# Reading an interface: a nanobody against ribosomal protein eL33

Our target is the large ribosomal subunit protein eL33: MAKGVVIQFRRGRKTYTPRHFLIEIGGLKSREEAKKWVGKIVRWKSSGKKEKVISGKISAPHGKKGVVRAIFERGLPGQAIGTEVEIDGT

Our starting nanobody is: EVQLVESGGGLVQAGGSLRLSCVASGITIEDYSIAWYRQPPGNERDWVATIYETYKFYADSVKGRFTVSRDNAKNTLYLQMNSLEPEDTATYYCWDEDNDIWGQGTLVTVSS

Backbone model:
Amino acid sequence: MAKGVVIQFRRGRKTYTPRHFLIEIGGLKSREEAKKWVGKIVRWKSSGKKEKVISGKISAPHGKKGVVRAIFERGLPGQAIGTEVEIDGT
Amino acid sequence: EVQLVESGGGLVQAGGSLRLSCVASGITIEDYSIAWYRQPPGNERDWVATIYETYKFYADSVKGRFTVSRDNAKNTLYLQMNSLEPEDTATYYCWDEDNDIWGQGTLVTVSS
């Protein structure tokens, strides 16, 4: 079980993609390392007494550093920015 | 120079099918994350589908009806659209997510 941080909505100037996010995975230094995470399941868990889980999947590397794109089954709330996600796998 | 050219759009009756093509030049599409978007009249461009390597992702509104695929020998991305509905009427674009390059679009009109 690895961890990442939601860093922002993935949004272009002309596009509407509420389910698409950028995730930073600590320790990744290159696009080549990031490619190994594609296909893995990512989970965001809400804070508070009643936990809600929104699942997604890593869809592609982003840029030349250790950032990945993820597509969630539903849009994350705005408060998710800067919060942690869990990533299944090595 | 990277270019993407869409084709295959047209007028089709509801319930019909179309296959769109996106021919790339200046890149090898196998190595990149390429997506289909559509822009209904008067609206923003909505995500439709993405393919990267063997992974495929679809918007809920098209899941089960549309299939994205790639022909590496022809450097071409396809969008097979089945069971078309009037709500699918839009200009369809392919987008190279890594290089931020858009095609010019192909118009799909679905009549009732």

We number residues sequentially along each chain, without an antibody numbering scheme. Every structure and outcome we discuss is a computer prediction, and no binding has been measured.

The site spans strands, loops and a helix of the target. It is rich in positive charge, including R10, R19, R31, K35 and R69, and offers nonpolar surface at V38, A60, P61 and I71. The nanobody's framework meets the target's loop from K14 to T17, CDR2 covers the nonpolar surface, and CDR3 brings acidic side chains to the arginines.

Each variant is built on the best design so far, which we call the working design.

## 1. Y58M and E97W

The binder's Y58, in CDR2, grazes target R19. Its E97, in CDR3, forms salt bridges with target R10 and R69 and a backbone hydrogen bond to R69.

In terms of predicted binding, this pair is a step backward. The variant has no reliable placement on the target. Trading an acid between arginines for a bulky neutral ring is a plausible cause, though we cannot separate the two substitutions.

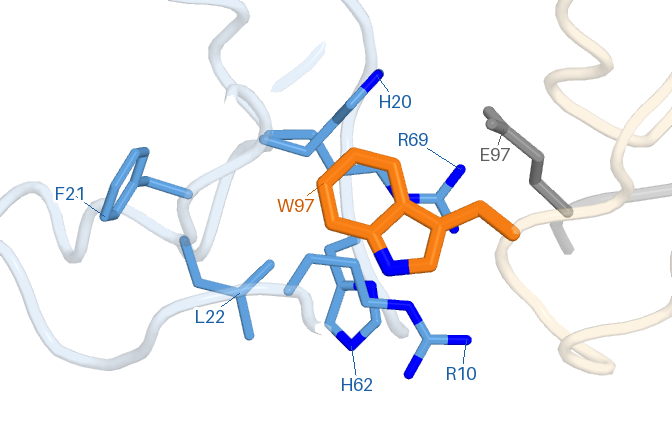
E97W near target R10 and R69, with the old side chain gray, the new one orange and target residues blue. Throughout, dashed lines are the polar contacts of just the one model drawn; a bond that most other predictions lack is treated as absent in the text.

## 2. Y55E and F57Y

Both positions are in CDR2. Y55 lies against target V38 and G39 and hydrogen-bonds to the V38 backbone, while F57 rests on target K57, S59 and I71.

This variant shows greatly reduced predicted binding, and its position is uncertain. Both substitutions add polarity, which probably suits these close-packed contacts poorly.

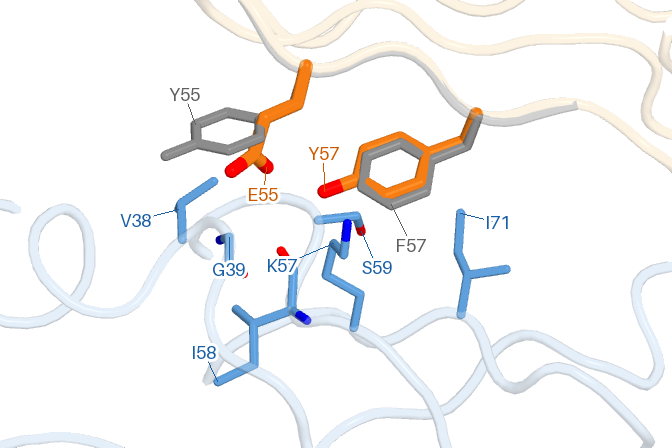
Y55E and F57Y, overlaid on the earlier pose, near target V38, G39, K57 and I71.

## 3. Y55D and Y58D

Now aspartates replace the binder tyrosines that cover target V38 and brush target R19.

Following these substitutions, the nanobody is expected to bind far less tightly. No dependable pose emerges. A basic target evidently does not welcome acids everywhere, and a short, charged side chain seems a poor partner for V38.

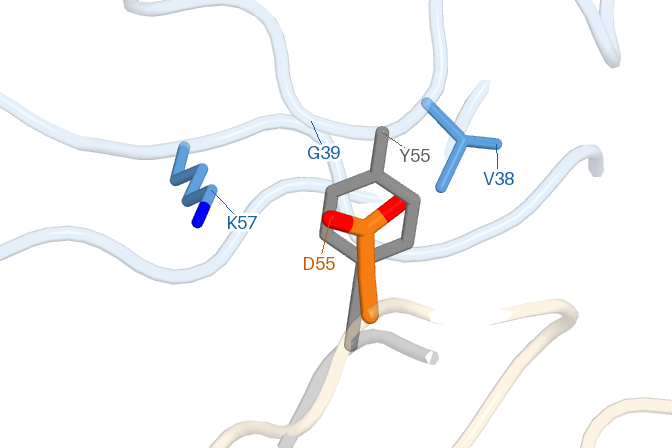
Y55D beside target V38, G39 and K57.

## 4. E53L and W95E

E53, in CDR2, has no lasting contact with the target. W95, in CDR3, leans on target R10.

With this pair, the working design is outperformed in the prediction, so we carry both forward. L53 now rests against target K35, while E95 only skims R10, without a salt bridge. Leucine may suit the lysine's hydrocarbon stem, and glutamate the positive surroundings, but neither can take the credit alone.

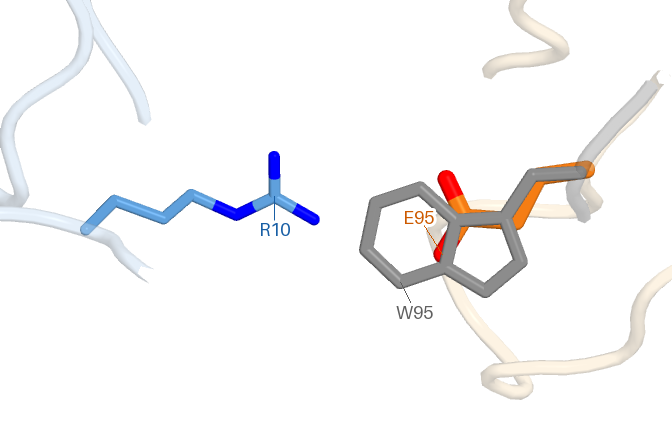
W95E beside target R10.

## 5. Y58W

Here we enlarge the binder's Y58, which only just reaches target R19.

The predicted call is essentially no difference, and we keep tyrosine. Tryptophan touches R19 just as lightly, so the larger ring seems to find nothing more to hold.

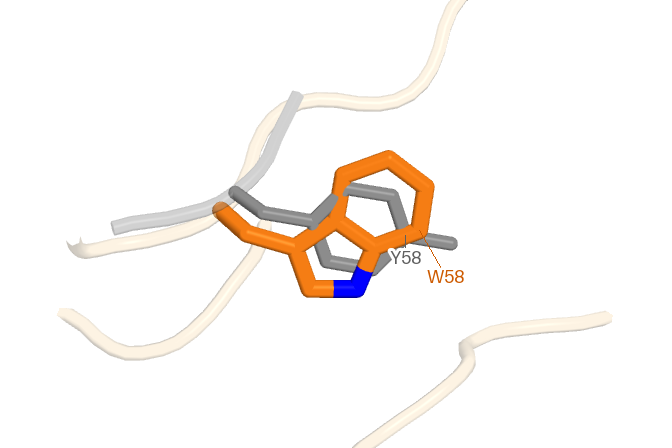
Y58W, with no target residue close enough to draw.

## 6. Y58F

This time the same tyrosine, at the fringe of target R19, loses its hydroxyl.

Following Y58F, the modelled complex is about equally stable, and tyrosine stays. The faint R19 contact persists, suggesting that the hydroxyl contributes little.

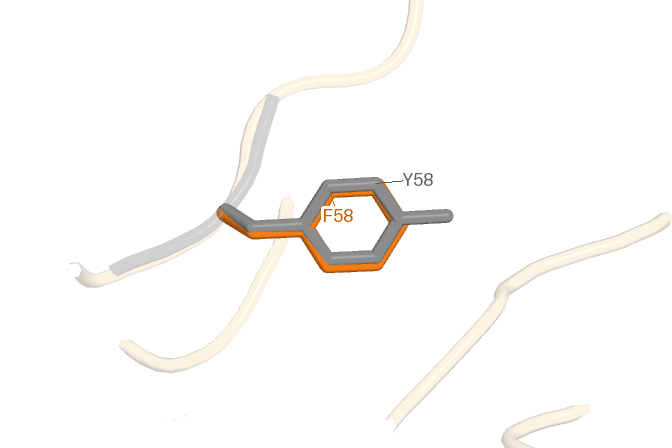
Y58F, with no target residue near enough to show.

## 7. Y52N and L53Q

In CDR2, Y52 nestles against target K35, V38, A60 and P61, and L53 also meets K35.

For predicted binding, this is a large step backward, with no trustworthy pose. Two polar amides probably cannot replace the broad contact of a ring and a leucine.

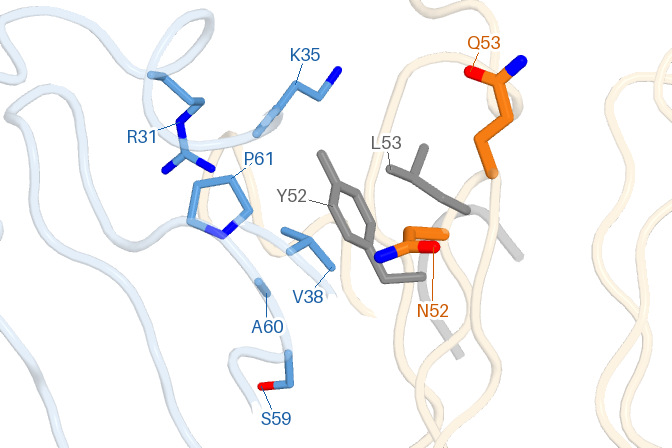
Y52N and L53Q near target K35, V38, A60 and P61.

## 8. F57N

We now change only the binder's F57, the ring spanning target K57, S59 and I71.

The F57N variant shows reduced predicted binding. Asparagine keeps the I71 contact but loses the others. Elsewhere, binder E44 gains contact with target Y16, and binder D98 hydrogen-bonds to the backbone of target G63, yet these do not compensate. The ring's breadth appears to matter.

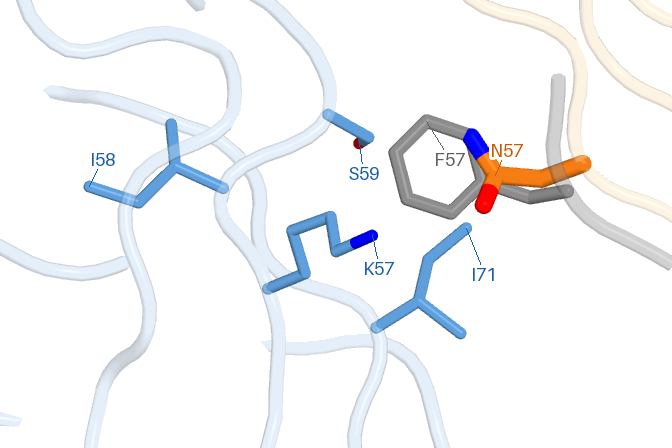
F57N among target K57, I58, S59 and I71.

## 9. Y52D, L53R and D98Q

Y52 covers the target's patch around V38, and L53 meets target K35. D98, in CDR3, forms salt bridges with target R31 and R69.

After these substitutions, we expect much weaker binding. The model cannot settle the nanobody in place. Any of the three could contribute: a charge replaces a ring, an arginine approaches a lysine, and an acid that paired with arginines becomes neutral.

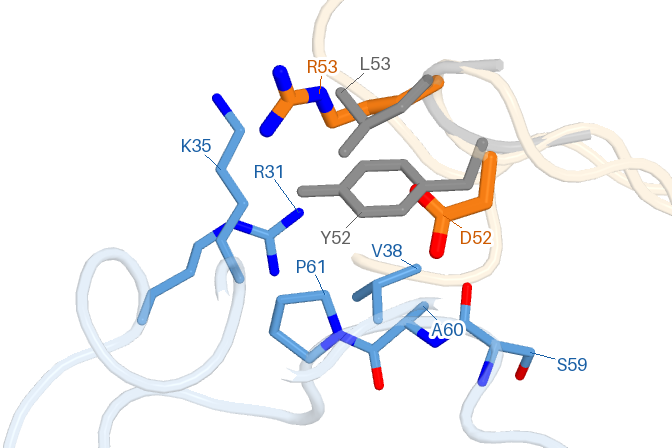
Y52D and L53R, overlaid on the earlier pose, near target K35, V38 and P61.

## 10. Y52W and Y55L

These two binder tyrosines share target V38, with Y52 extending to K35, A60 and P61, and Y55 to G39.

Against this pair, the working design remains by far the better predicted binder. The variant lacks a convincing pose. Both replacements are hydrophobic, so shape may be the problem, though this variant alone cannot say at which position.

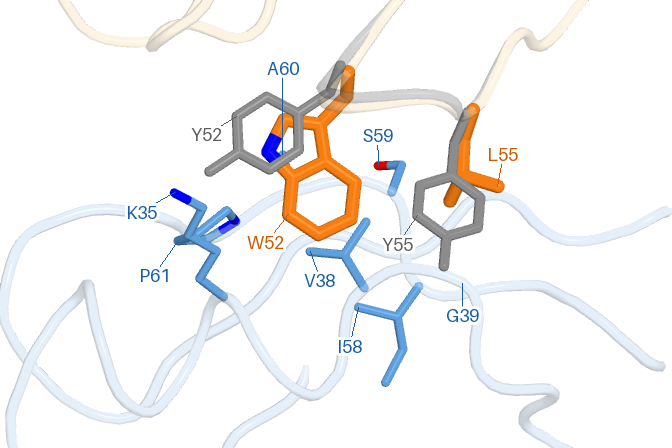
Y52W and Y55L, overlaid on the earlier pose, near target V38, G39, A60 and P61.

## 11. Y32S and A59V

Y32, in CDR1, brushes target R31, and A59, in CDR2, brushes target R19.

The computed verdict is little difference, and we keep neither. S32 has no steady contact, while V59 still grazes R19. Both positions appear peripheral.

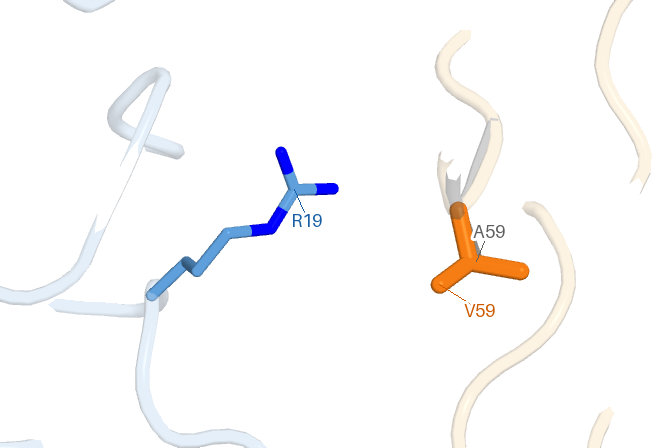
A59V beside target R19.

## 12. L53V, A59P and D98Y

The binder's L53 meets target K35, A59 lies at the edge of target R19, and D98 pairs with target R31 and R69.

With these three, the predicted complex is far less stable, and its arrangement is unclear. Losing the aspartate's salt bridges is one suspect, but proline could also strain the backbone, and valine has less reach than leucine.

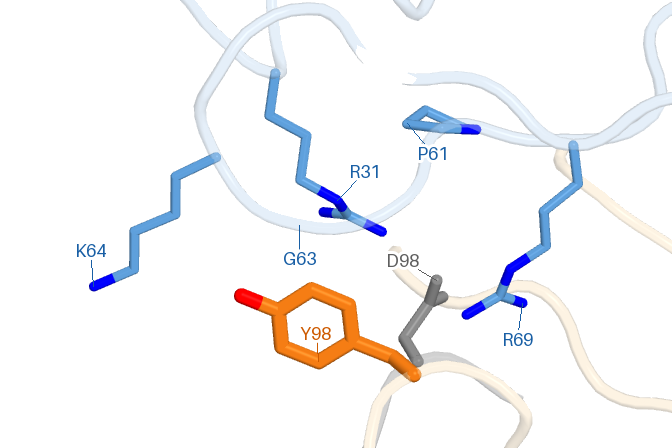
D98Y near target R31, P61 and R69.

## 13. D31S, Y32M and E97K

D31 and Y32, in CDR1, lightly touch target R31. The binder's E97 bridges target R10 and R69.

In predicted binding, this is a major setback, leaving no reliable pose. A lysine between arginines would turn attraction into repulsion, a likely explanation that remains entangled with the CDR1 substitutions.

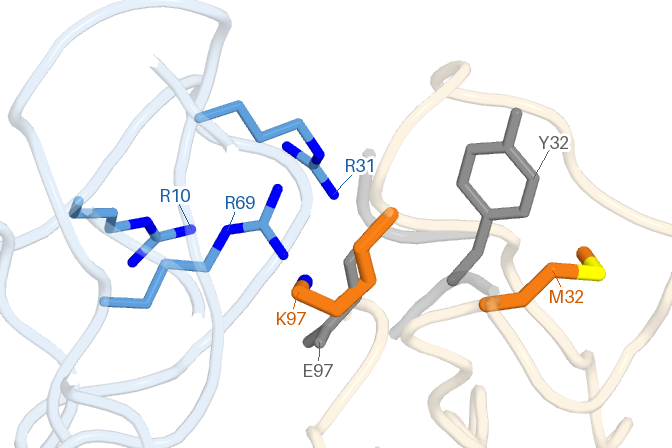
E97K and Y32M with target R10, R31 and R69.

## 14. I34M

I34, in CDR1, makes no steady contact with the target.

The I34M variant shows improved predicted binding and becomes the working design. Methionine makes no steady contact either, but binder L53 now also reaches target V38. The effect may be indirect, through packing within the nanobody, and the contacts do not establish a cause.

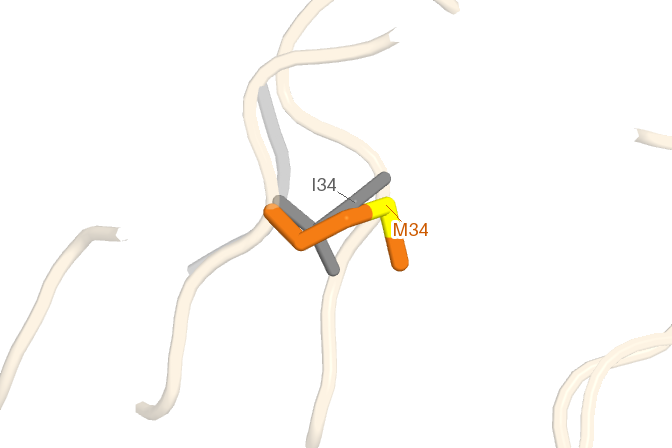
I34M, with no target residue close enough to draw.

## 15. T28S, Y32L and Y55L

In the current working design, CDR1 residues T28 and Y32 have no lasting target contact. Y55 lies against target V38 and G39.

Following these substitutions, the nanobody is predicted to bind more tightly, and we keep all three. L55 retains V38, L32 grazes target R31, and S28 stays clear. Binder D31 gains salt bridges with target R31 and K35, though it also nears the like-charged target E32. Binder L53 loses its contacts, and binder K63 no longer sits close to target R19.

Better charge pairing may explain the gain, but no single substitution is isolated. Since leucine works at position 55 here, suspicion in variant 10 shifts toward Y52W.

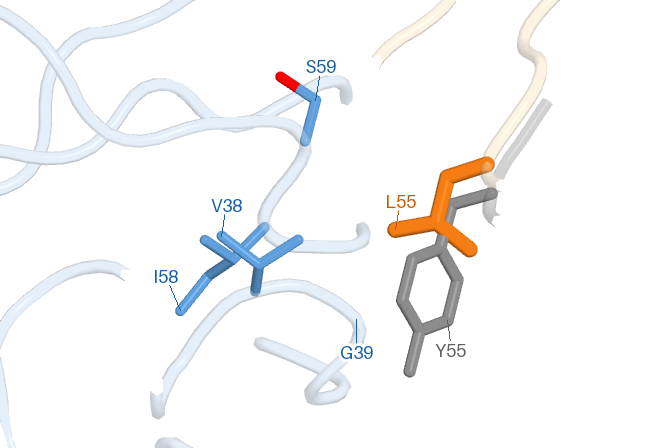
Y55L near target V38, G39, I58 and S59.

## 16. Y52Q

Here we change only the binder's Y52, which sits on target V38, A60 and P61.

With Y52Q, the working design stays much the stronger predicted binder. The variant has no dependable pose. A flexible amide probably cannot cover this nonpolar patch as tyrosine does.

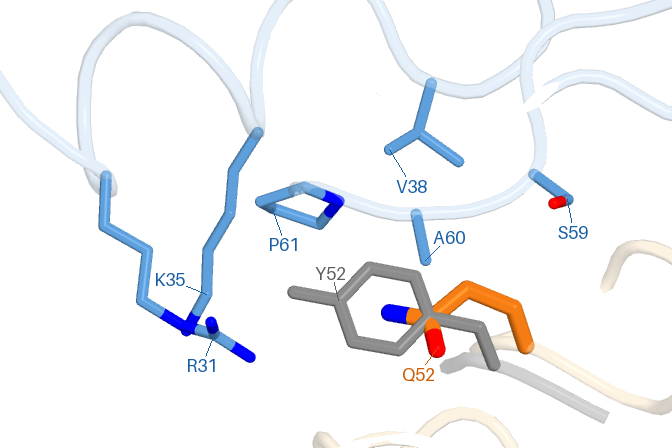
Y52Q near target V38, A60 and P61.

## What the predictions favor

Our best design is variant 15, carrying T28S, Y32L, I34M, E53L, Y55L and W95E: EVQLVESGGGLVQAGGSLRLSCVASGISIEDLSMAWYRQPPGNERDWVATIYLTLKFYADSVKGRFTVSRDNAKNTLYLQMNSLEPEDTATYYCEDEDNDIWGQGTLVTVSS

Its predicted binding is far better than the start's, with moderate confidence in the interface.

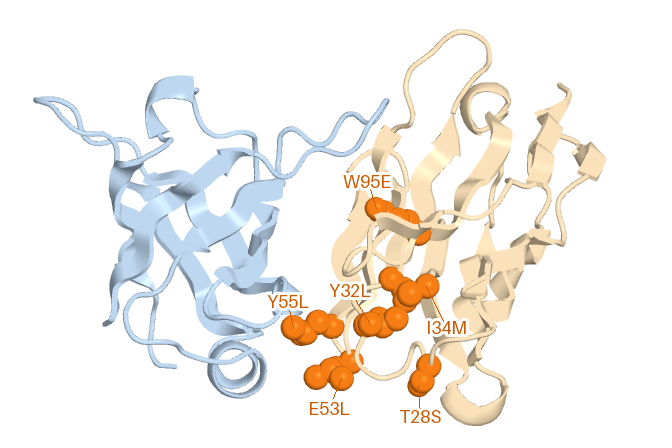
The final complex, with the target pale blue, the binder pale orange and side chains that differ from the start as orange spheres.

The predictions favor nonpolar cover from CDR2. That means tyrosine at binder position 52 over target V38, A60 and P61, phenylalanine at 57 across target K57, S59 and I71, and a hydrophobic side chain such as leucine at 55 against V38. Methionine at 34 helps without a direct contact, while position 58 accepts other aromatic rings.

They also favor well-placed acids: binder D31 with target R31 and K35, D98 with R31, and D60 with R19. Binder E97 has no salt bridge in the final model, but both variants replacing it, alongside other substitutions, fare worse.

The framework contacts persist, although no variant tests them. Binder R45 pairs its backbone with target K14 and Y16, Y37 and W102 meet target T15, and W47 rests on target H20 and I71.

The models argue against replacing Y52, even with a larger ring, against small polar or acidic side chains at 55 and 57, and, less certainly, against removing the acids at 97 and 98.